# Reading a nanobody interface with a Helicobacter OB-domain protein

The target was a transport-associated OB type 1 domain-containing protein from Helicobacter, possibly represented here by a single domain.

Target sequence: MNQLIGEIVAIKEAEGIAFIKVQGEGFVLGVMTLRGGLGVGERVRASFKESDVMVAHKQSEKISARNKFLSPIFSITHNEVLARVKFEFCGGEISSLISYEACKELGIEVGEEFFWFVKSNEIILERLG

The binder was a 126-residue nanobody, numbered sequentially rather than by an antibody scheme.

Starting sequence: QVQLVESGGGLVQAGGSLRLSCAASGNNNKDDFTGWYRQTPGSQRELVATIEWDQFDDAGNTNYVDSVKGRFTISGDNAKNTVYLQMSSLKPEDTAVYYCNLVQLRVTAGQGAHYWGQGTQVTVSS

Backbone model:
Amino acid sequence: MNQLIGEIVAIKEAEGIAFIKVQGEGFVLGVMTLRGGLGVGERVRASFKESDVMVAHKQSEKISARNKFLSPIFSITHNEVLARVKFEFCGGEISSLISYEACKELGIEVGEEFFWFVKSNEIILERLG
Amino acid sequence: QVQLVESGGGLVQAGGSLRLSCAASGNNNKDDFTGWYRQTPGSQRELVATIEWDQFDDAGNTNYVDSVKGRFTISGDNAKNTVYLQMSSLKPEDTAVYYCNLVQLRVTAGQGAHYWGQGTQVTVSS
């Protein structure tokens, strides 16, 4: 489970759907949720699964995801089926779990920069105090 | 490179008003948002208000923390690259250094460049 800490800086609501911007150190996340009760200025934990993190080559230009980041890879571990790819991100790390076949096809290497991205509706916000 | 310059701070009596300005140079991004933060000695910066713009419209989406709703108004003039904070009904608790923050959102990278001004002091005497 990936976790990022930030503060809610903007909320737009329409028809029971909220789009929330969470600002952390060096990033802004967009989060789409049906829930109310969160307010601007609140500190939150943004959580998303490793399996919901996709990876793309840095020359990929047209990805529809709102949360897309270019980061260096520092760790790749795998078996014959799955690969866990870890990115350095804003003083912490982000993990992606993809097929080993995709990892090989993308040419993923430690020390290289790749895009990782996650859809705004796959992020869960929790109030921190 | 963006540079932010705050102005308009000063000493004011409780119940009074001030208008802060944040002038940005070099900002041309359509997906920017701008916020005002404040900080007292020994505390972390706290959010006060934000404004963000649609790329086709100068009307802003404004957001406020509860402690300033109804007293403070954030607004902007995109033609002048300037954001304002109109502060009314000021209280001694509003005494702080006020900082302008601008975040340039880059769709390709998803990471925004964050810029801060040097701050302007607001002091509200009782």
């Amino acid at each position: 489970m990936n976790q990022l800490i930030g503060e809610i800086v903007a909320i737009k609501e329409a028809e029971g759907i909220a789009f929330i911007k969470v600002q952390g150190e060096g990033f802004v996340l967009g989060v789409m949720t049906l829930r109310g009760g969160l307010g601007v200025g609140e500190r939150v934990r943004a959580s998303f699964k490793e399996s919901d993190v996709m990876v793309a080559h840095k020359q990929s230009e047209k990805i529809s995801a709102r949360n897309k980041f270019l980061s260096p890879i520092f760790s790749i571990t795998h078996n014959e089926v799955l690969a866990r790819v870890k990115f350095e991100f804003c003083g912490g790390e982000i993990s992606s779990l993809i097929s080993y076949e995709a990892c090989k096809e993308l040419g993923i290497e430690v020390g290289e920069e790749f895009f990782w991205f996650v859809k705004s509706n796959e992020i869960i916000l929790e109030r921190l105090g | 490179q963006v540079q932010l310059v705050e102005s308009g701070g000063g000493l004011v009596q409780a119940g009074g008003s001030l208008r802060l300005s944040c002038a940005a140079s070099g900002n041309n991004n359509k997906d920017d948002f701008t916020g005002w933060y404040r900080q007292t000695p020994g505390s972390q910066r706290e959010l006060v208000a934000t404004i963000e713009w649609d790329q086709f419209d100068d009307a802003g989406n404004t957001n406020y923390v509860d402690s300033v709703k109804g007293r403070f108004t954030i607004s902007g003039d995109n033609a002048k690259n300037t954001v304002y904070l109109q502060m009314s009904s000021l209280k001694p608790e509003d005494t702080a250094v006020y900082y302008c923050n601008l975040v340039q959102l880059r769709v390709t990278a998803g990471q925004g460049a964050h810029y801060w001004g040097q701050g302007t002091q607001v002091t509200v005497s009782s």

The site lay mostly on target β-strands, where nonpolar Val9, Ala10, Val28, Phe69 and Phe89 were interspersed with polar Lys21 and Gln23. All structures and binding effects here were computed, and none was tested experimentally. Each mutant was compared with its parent, the best design up to that point.

## Around target Val9, Lys21 and Val28

The sequence containing p.Leu105Gln was predicted to bind about as tightly as the parent. In CDR3, Leu105 had rested against target Val28, whereas glutamine hydrogen-bonded to target Lys21. A polar contact may have compensated for a hydrophobic one. The parent was kept.

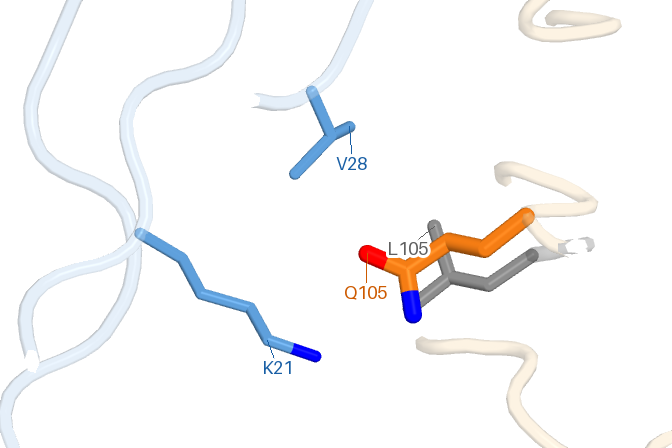
Binder p.Leu105Gln near target Lys21 and Val28, with the old side chain gray, the new one orange and target residues blue. The close-ups each come from a single predicted structure, whose polar contacts are dashed; the text goes by what most predictions agree on, which may be fewer bonds.

The CDR1 mutation p.Phe33Pro rendered the binder less potent in the prediction and was dropped. Phenylalanine had covered target Val9 and Val28, while proline made no lasting contact, and binder His114 lost its hydrogen bond to target Gln23. Exposing the two valines probably contributed.

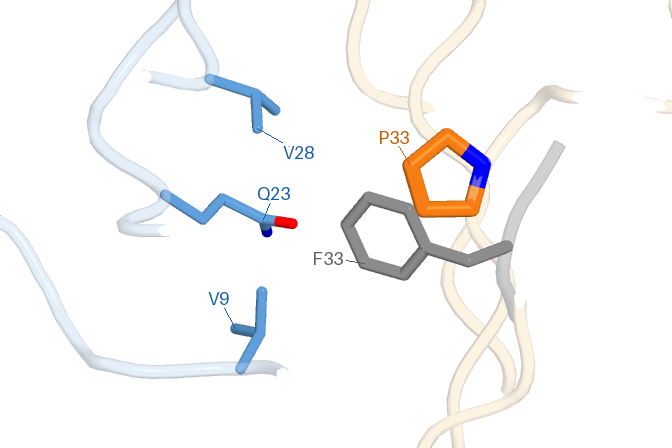
Binder p.Phe33Pro with target Val9, Gln23 and Val28.

For p.Glu52Asn with p.Val107Ile, weaker binding was computed, so the parent stayed. Glu52 in CDR2 had formed a salt bridge with target Lys21, which the shorter, neutral asparagine only grazed. CDR3 position 107 had no stable contact before or after. The lost charge pair was the likelier cause, though it was not isolated.

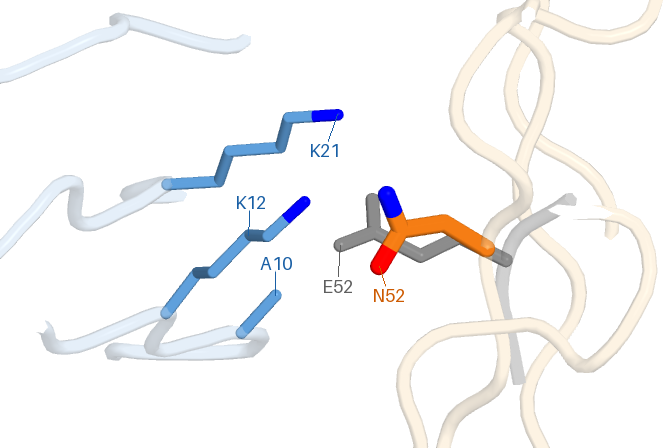
Binder p.Glu52Asn with target Ala10, Lys12 and Lys21.

## CDR3 and CDR2 along the target strands

Relative to the parent, p.Asn101Gly with p.Gly112Pro made a far poorer predicted binder, which was discarded. These CDR3 positions had only brushed target Gln23 and Gly26, respectively, and the mutant could not be placed reliably. Glycine loosens a backbone, while proline restricts it and removes an amide hydrogen, so either might have disturbed the loop.

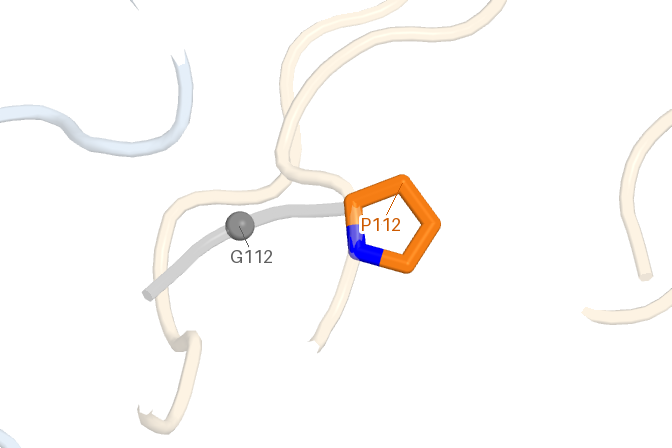
Binder p.Gly112Pro overlaid on the parent's pose, with no target residue near enough to draw.

Predicted affinity after p.Glu52Arg with p.Gly112Asn was greatly reduced, and the parent remained. No trustworthy binding arrangement emerged. Arginine would have set a positive charge beside target Lys21, but the asparagine near target Gly26 could also have been responsible.

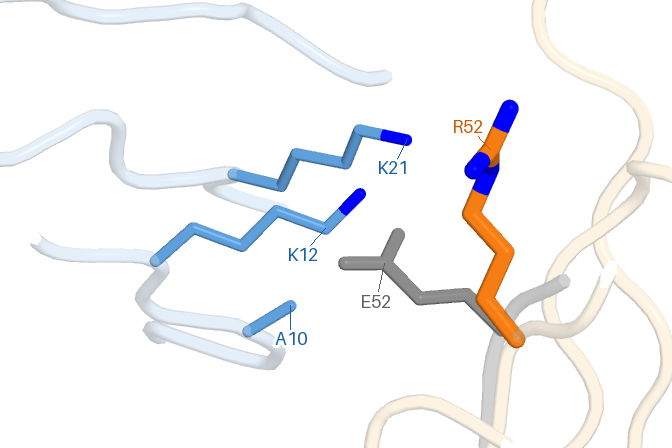
Binder p.Glu52Arg overlaid on the parent's pose, with target Ala10, Lys12 and Lys21.

The sequence containing p.Gly112Ala was predicted to bind more tightly and became the parent. Glycine had skimmed target Gly26, whereas alanine formed a backbone-to-backbone hydrogen bond with it. A methyl group narrows the conformations open to a backbone, which may have steadied this pairing without adding much bulk.

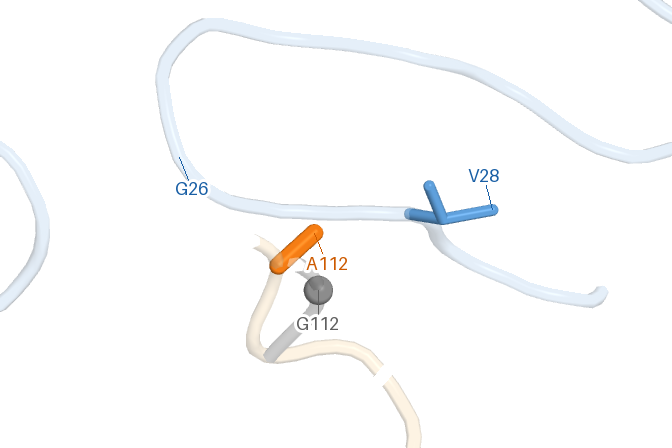
Binder p.Gly112Ala with target Gly26 and Val28.

With p.Asn101Asp, the binder was expected to be about equally potent, and the mutation was not retained. Both similarly sized side chains only approached target Gln23, although binder His114 stopped nestling against that residue. The added charge apparently found little to interact with.

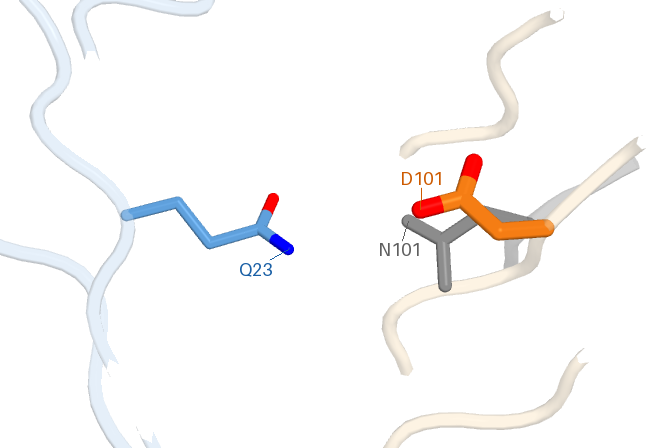
Binder p.Asn101Asp with target Gln23.

Much weaker binding was computed for p.Thr50Leu, which was set aside. In CDR2, Thr50 had both lain against target Val9 and hydrogen-bonded to its backbone, and the mutant had no dependable pose. Leucine is larger and lacks a hydroxyl, so it probably suited neither the space nor the polar partner.

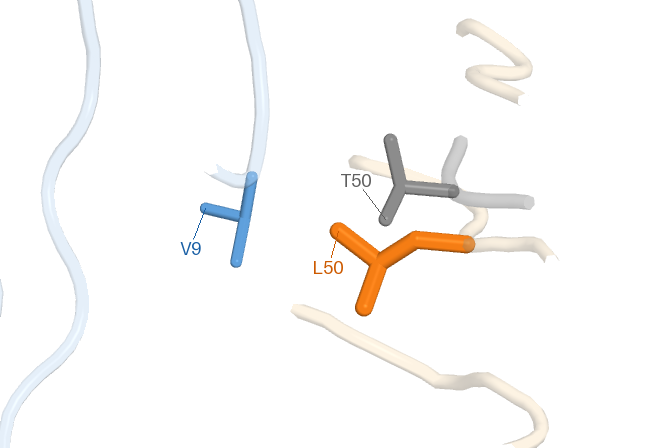
Binder p.Thr50Leu with target Val9.

## The CDR3 tip and target Leu70

Relative to the parent, p.Gly110Arg made a roughly equivalent predicted binder and was not adopted. Glycine's backbone had bonded to that of target Val28. Arginine instead lay against target Leu70 and formed a salt bridge with target Glu113, while binder Ala109 gained a backbone bond to Leu70. The loop seemed to have exchanged one comparable set of contacts for another.

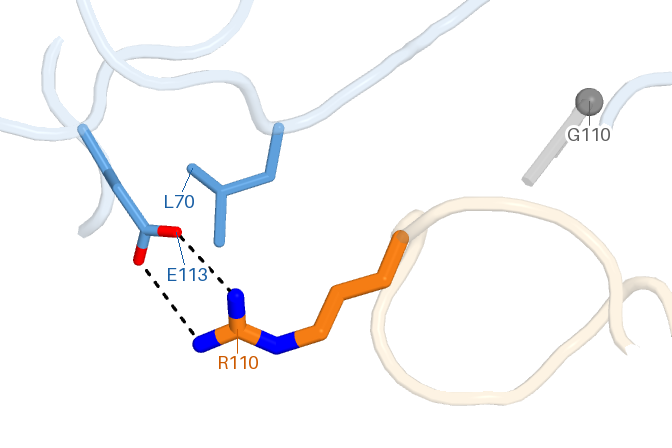
Binder p.Gly110Arg with target Leu70 and Glu113, the parent overlaid on the new pose.

Predicted affinity after p.Ala109Thr was improved, and this mutant became the parent. Alanine had made a backbone hydrogen bond with target Lys68. Threonine made one with target Leu70 instead and also leaned against that leucine. Its small, branched side chain, which favors extended backbones, may have supported both contacts.

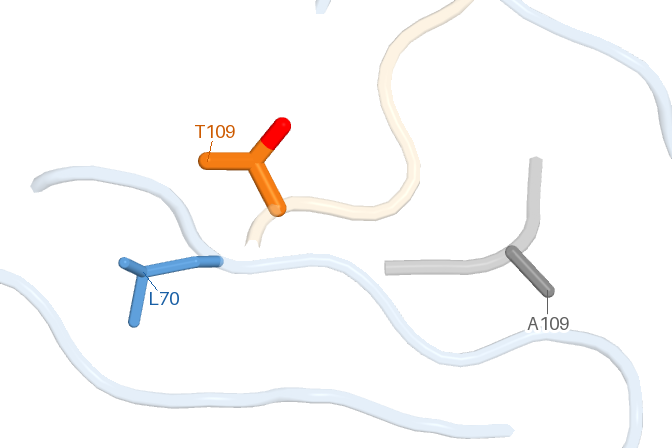
Binder p.Ala109Thr with target Leu70, the parent overlaid on the new pose.

The sequence containing p.Glu52Gln and p.Gly110Ile was predicted to bind far more loosely, leaving the parent in place. No credible pose was found. Glutamine removed the charge that had paired with target Lys21, while isoleucine added bulk where glycine now lightly met target Lys68 and Phe69. This mutant could not separate the two effects.

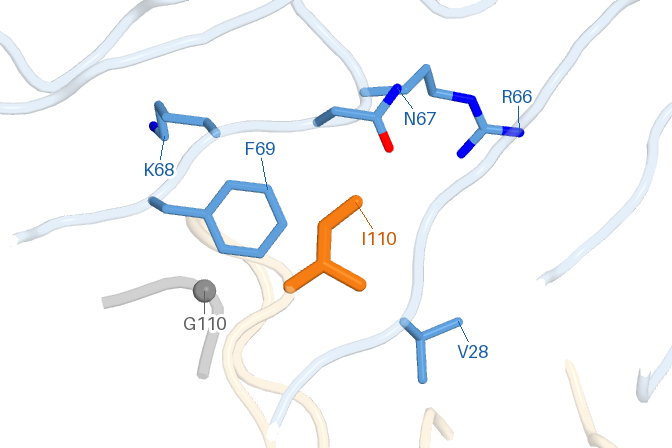
Binder p.Gly110Ile with target Val28, Arg66, Asn67, Lys68 and Phe69.

## Target Phe89 and its surroundings

Together, p.Gln111Leu and p.His114Thr rendered the binder more potent in the prediction, and both were carried forward. Gln111 had made only glancing contacts, whereas leucine settled against target Phe89, a natural hydrophobic partner. His114 had lain against target Gln23 and bonded to the backbone of target Gly24, while threonine hydrogen-bonded to Gln23. Either CDR3 change, or both, could have supplied the gain.

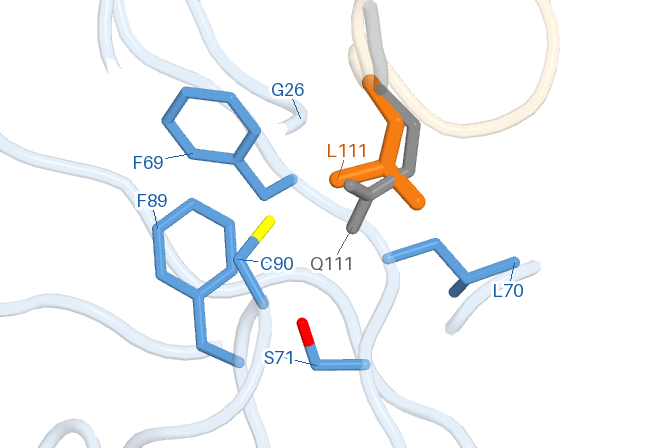
Binder p.Gln111Leu with target Gly26, Phe69, Leu70, Ser71, Phe89 and Cys90.

Weaker binding was computed for p.Thr109Tyr, so threonine stayed. Tyrosine gave up both the backbone bond and the packing with target Leu70, merely brushing target Lys68 and Phe69. The large ring may have displaced the loop. A salt bridge between binder Asp32 and target Lys21 also disappeared.

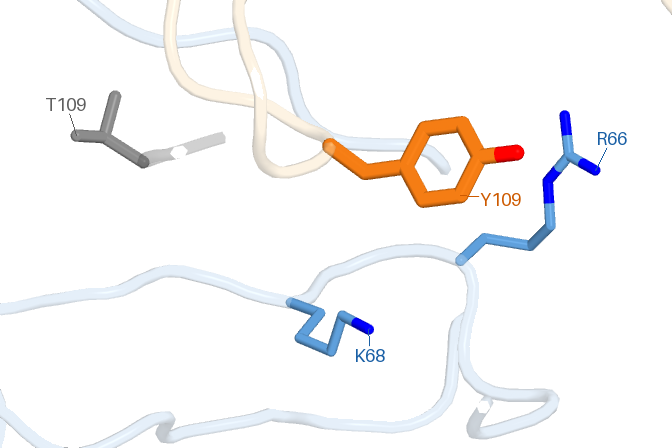
Binder p.Thr109Tyr with target Arg66 and Lys68, the parent overlaid on the new pose.

Relative to the parent, p.Thr50Glu with p.Thr109Ile made a far poorer predicted binder and was discarded. The threonines had held target Val9 and Leu70, respectively, and the mutant could not be positioned convincingly. Glutamate, like leucine earlier, was larger and lacked the hydroxyl at position 50, but the contribution of Ile109 remained unknown.

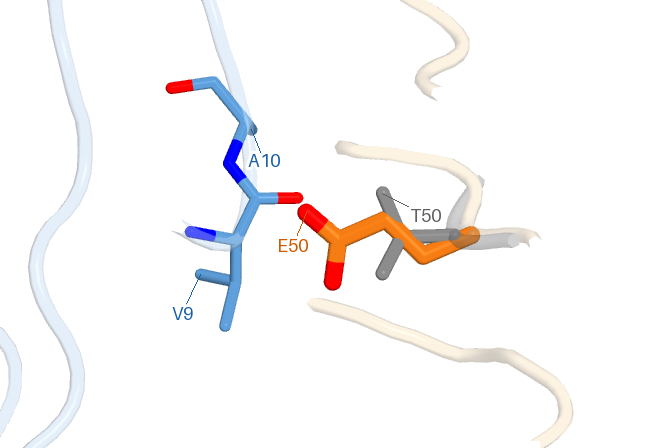
Binder p.Thr50Glu overlaid on the parent's pose, with target Val9 and Ala10.

Predicted affinity after p.Leu111Phe was essentially unchanged, and leucine was kept. The ring extended contact from target Phe89 to Phe69 and Cys90, while the binder's Asp32 salt bridge was lost. Touching more of this patch evidently brought no net benefit.

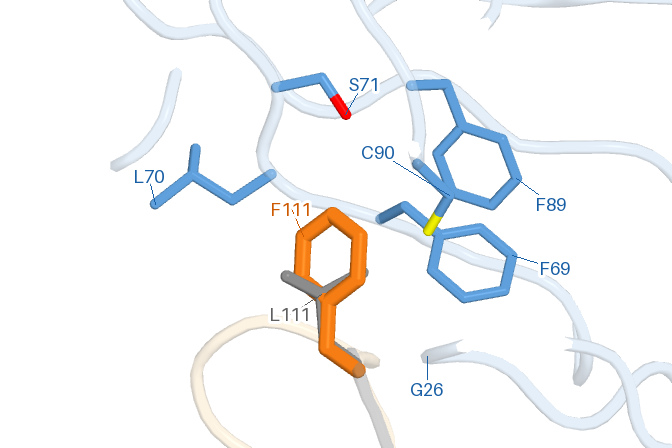
Binder p.Leu111Phe with target Gly26, Phe69, Leu70, Ser71, Phe89 and Cys90.

The sequence containing p.Asp54Asn and p.Leu111Tyr was predicted to bind about as tightly as the parent, which was retained. CDR2 position 54 had no lasting contact either way. Tyrosine reached beyond target Phe89 to Phe69, Leu70 and Cys90, and hydrogen-bonded to Ser71 and the Leu70 backbone. The binder's Asp32 salt bridge was again absent. The new bonds may only have repaid the cost of stripping water from polar groups.

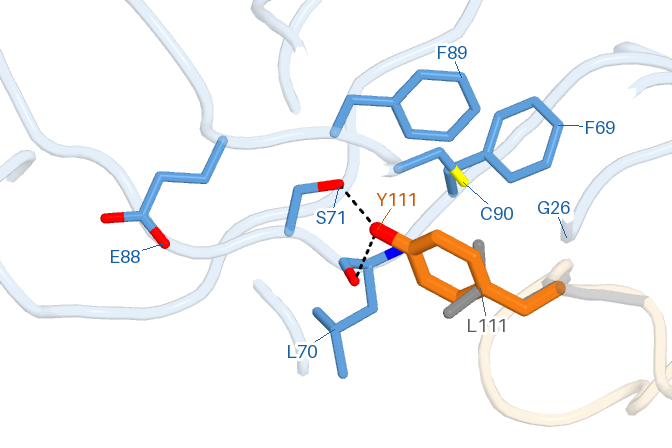
Binder p.Leu111Tyr with target Gly26, Phe69, Leu70, Ser71, Glu88, Phe89 and Cys90.

## Loop positions in CDR3 and CDR1

On its own, p.Gly110Ile rendered the binder far less potent in the prediction and was dropped. Faint contacts shifted from target Lys68 and Phe69 to Gly26 and Leu70, and binder Thr109 and Thr114 lost their hydrogen bonds to target Leu70 and Gln23. Since arginine had been tolerated in an earlier parent, branching close to the backbone was a more plausible problem than size alone.

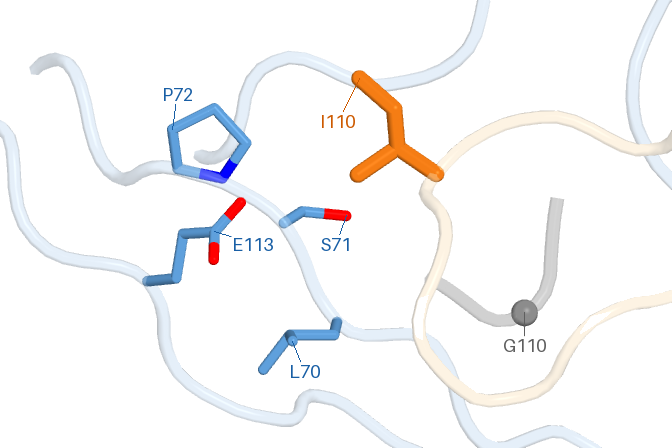
Binder p.Gly110Ile with target Leu70, Ser71, Pro72 and Glu113, the parent overlaid on the new pose.

Tighter binding was computed for p.Asp31Ala, and it was retained. Neither residue at this CDR1 position touched the target consistently, and neighboring Asp32 lost its salt bridge to target Lys21. The contacts did not explain the gain.

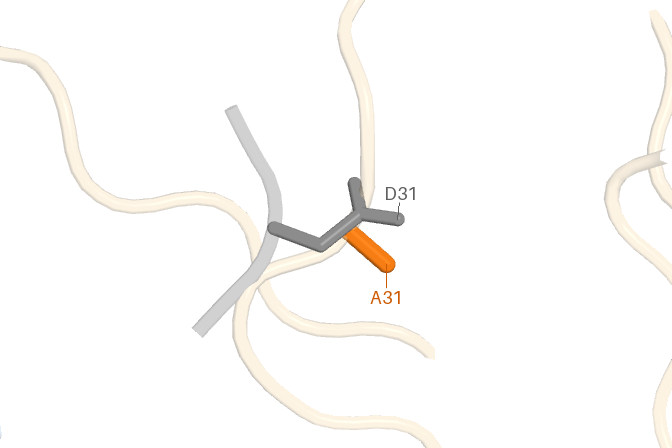
Binder p.Asp31Ala, with no target residue near enough to draw.

## What the target favored

The best design carried p.Asp31Ala, p.Ala109Thr, p.Gln111Leu, p.Gly112Ala and p.His114Thr. It had a confidently modeled interface and was predicted to bind far better than the starting nanobody.

Final sequence: QVQLVESGGGLVQAGGSLRLSCAASGNNNKADFTGWYRQTPGSQRELVATIEWDQFDDAGNTNYVDSVKGRFTISGDNAKNTVYLQMSSLKPEDTAVYYCNLVQLRVTTGLAATYWGQGTQVTVSS

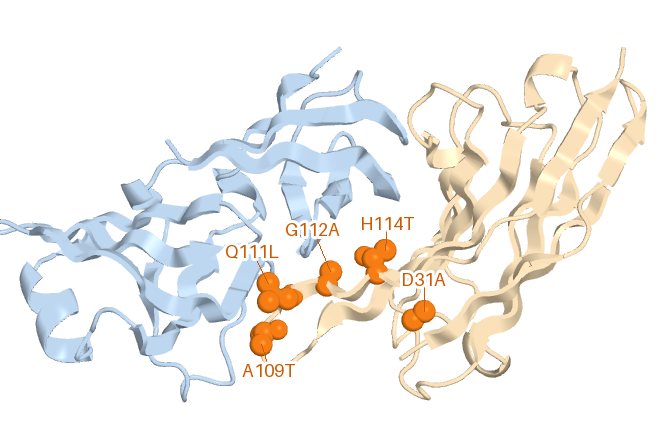
The final complex, with the target pale blue, the binder pale orange and the mutated side chains as orange spheres.

The predictions favored keeping three binder residues: aromatic Phe33 over target Val9 and Val28, small hydroxyl-bearing Thr50 at the Val9 backbone, and acidic Glu52 opposite target Lys21. Glu52 was only ever changed alongside another residue, so its case was less direct. Framework Leu47, Asn61, Asn63 and Val65 also met the target, around Ala10 to Lys12, Val40 and Gly41, but were never varied.

In CDR3, the predictions favored compact residues that supported backbone pairing: Thr109 at target Leu70 and Ala112 at target Gly26. Hydrophobic Leu111 against target Phe89 and polar Thr114 at target Gln23 were favored as a pair, and aromatic rings at 111 offered no further gain. Outside the contact surface, alanine was preferred to aspartate at binder position 31.

The models argued against proline at binder position 33, larger side chains at 50, tyrosine at 109 and isoleucine at 110, and more tentatively against removing the negative charge at 52.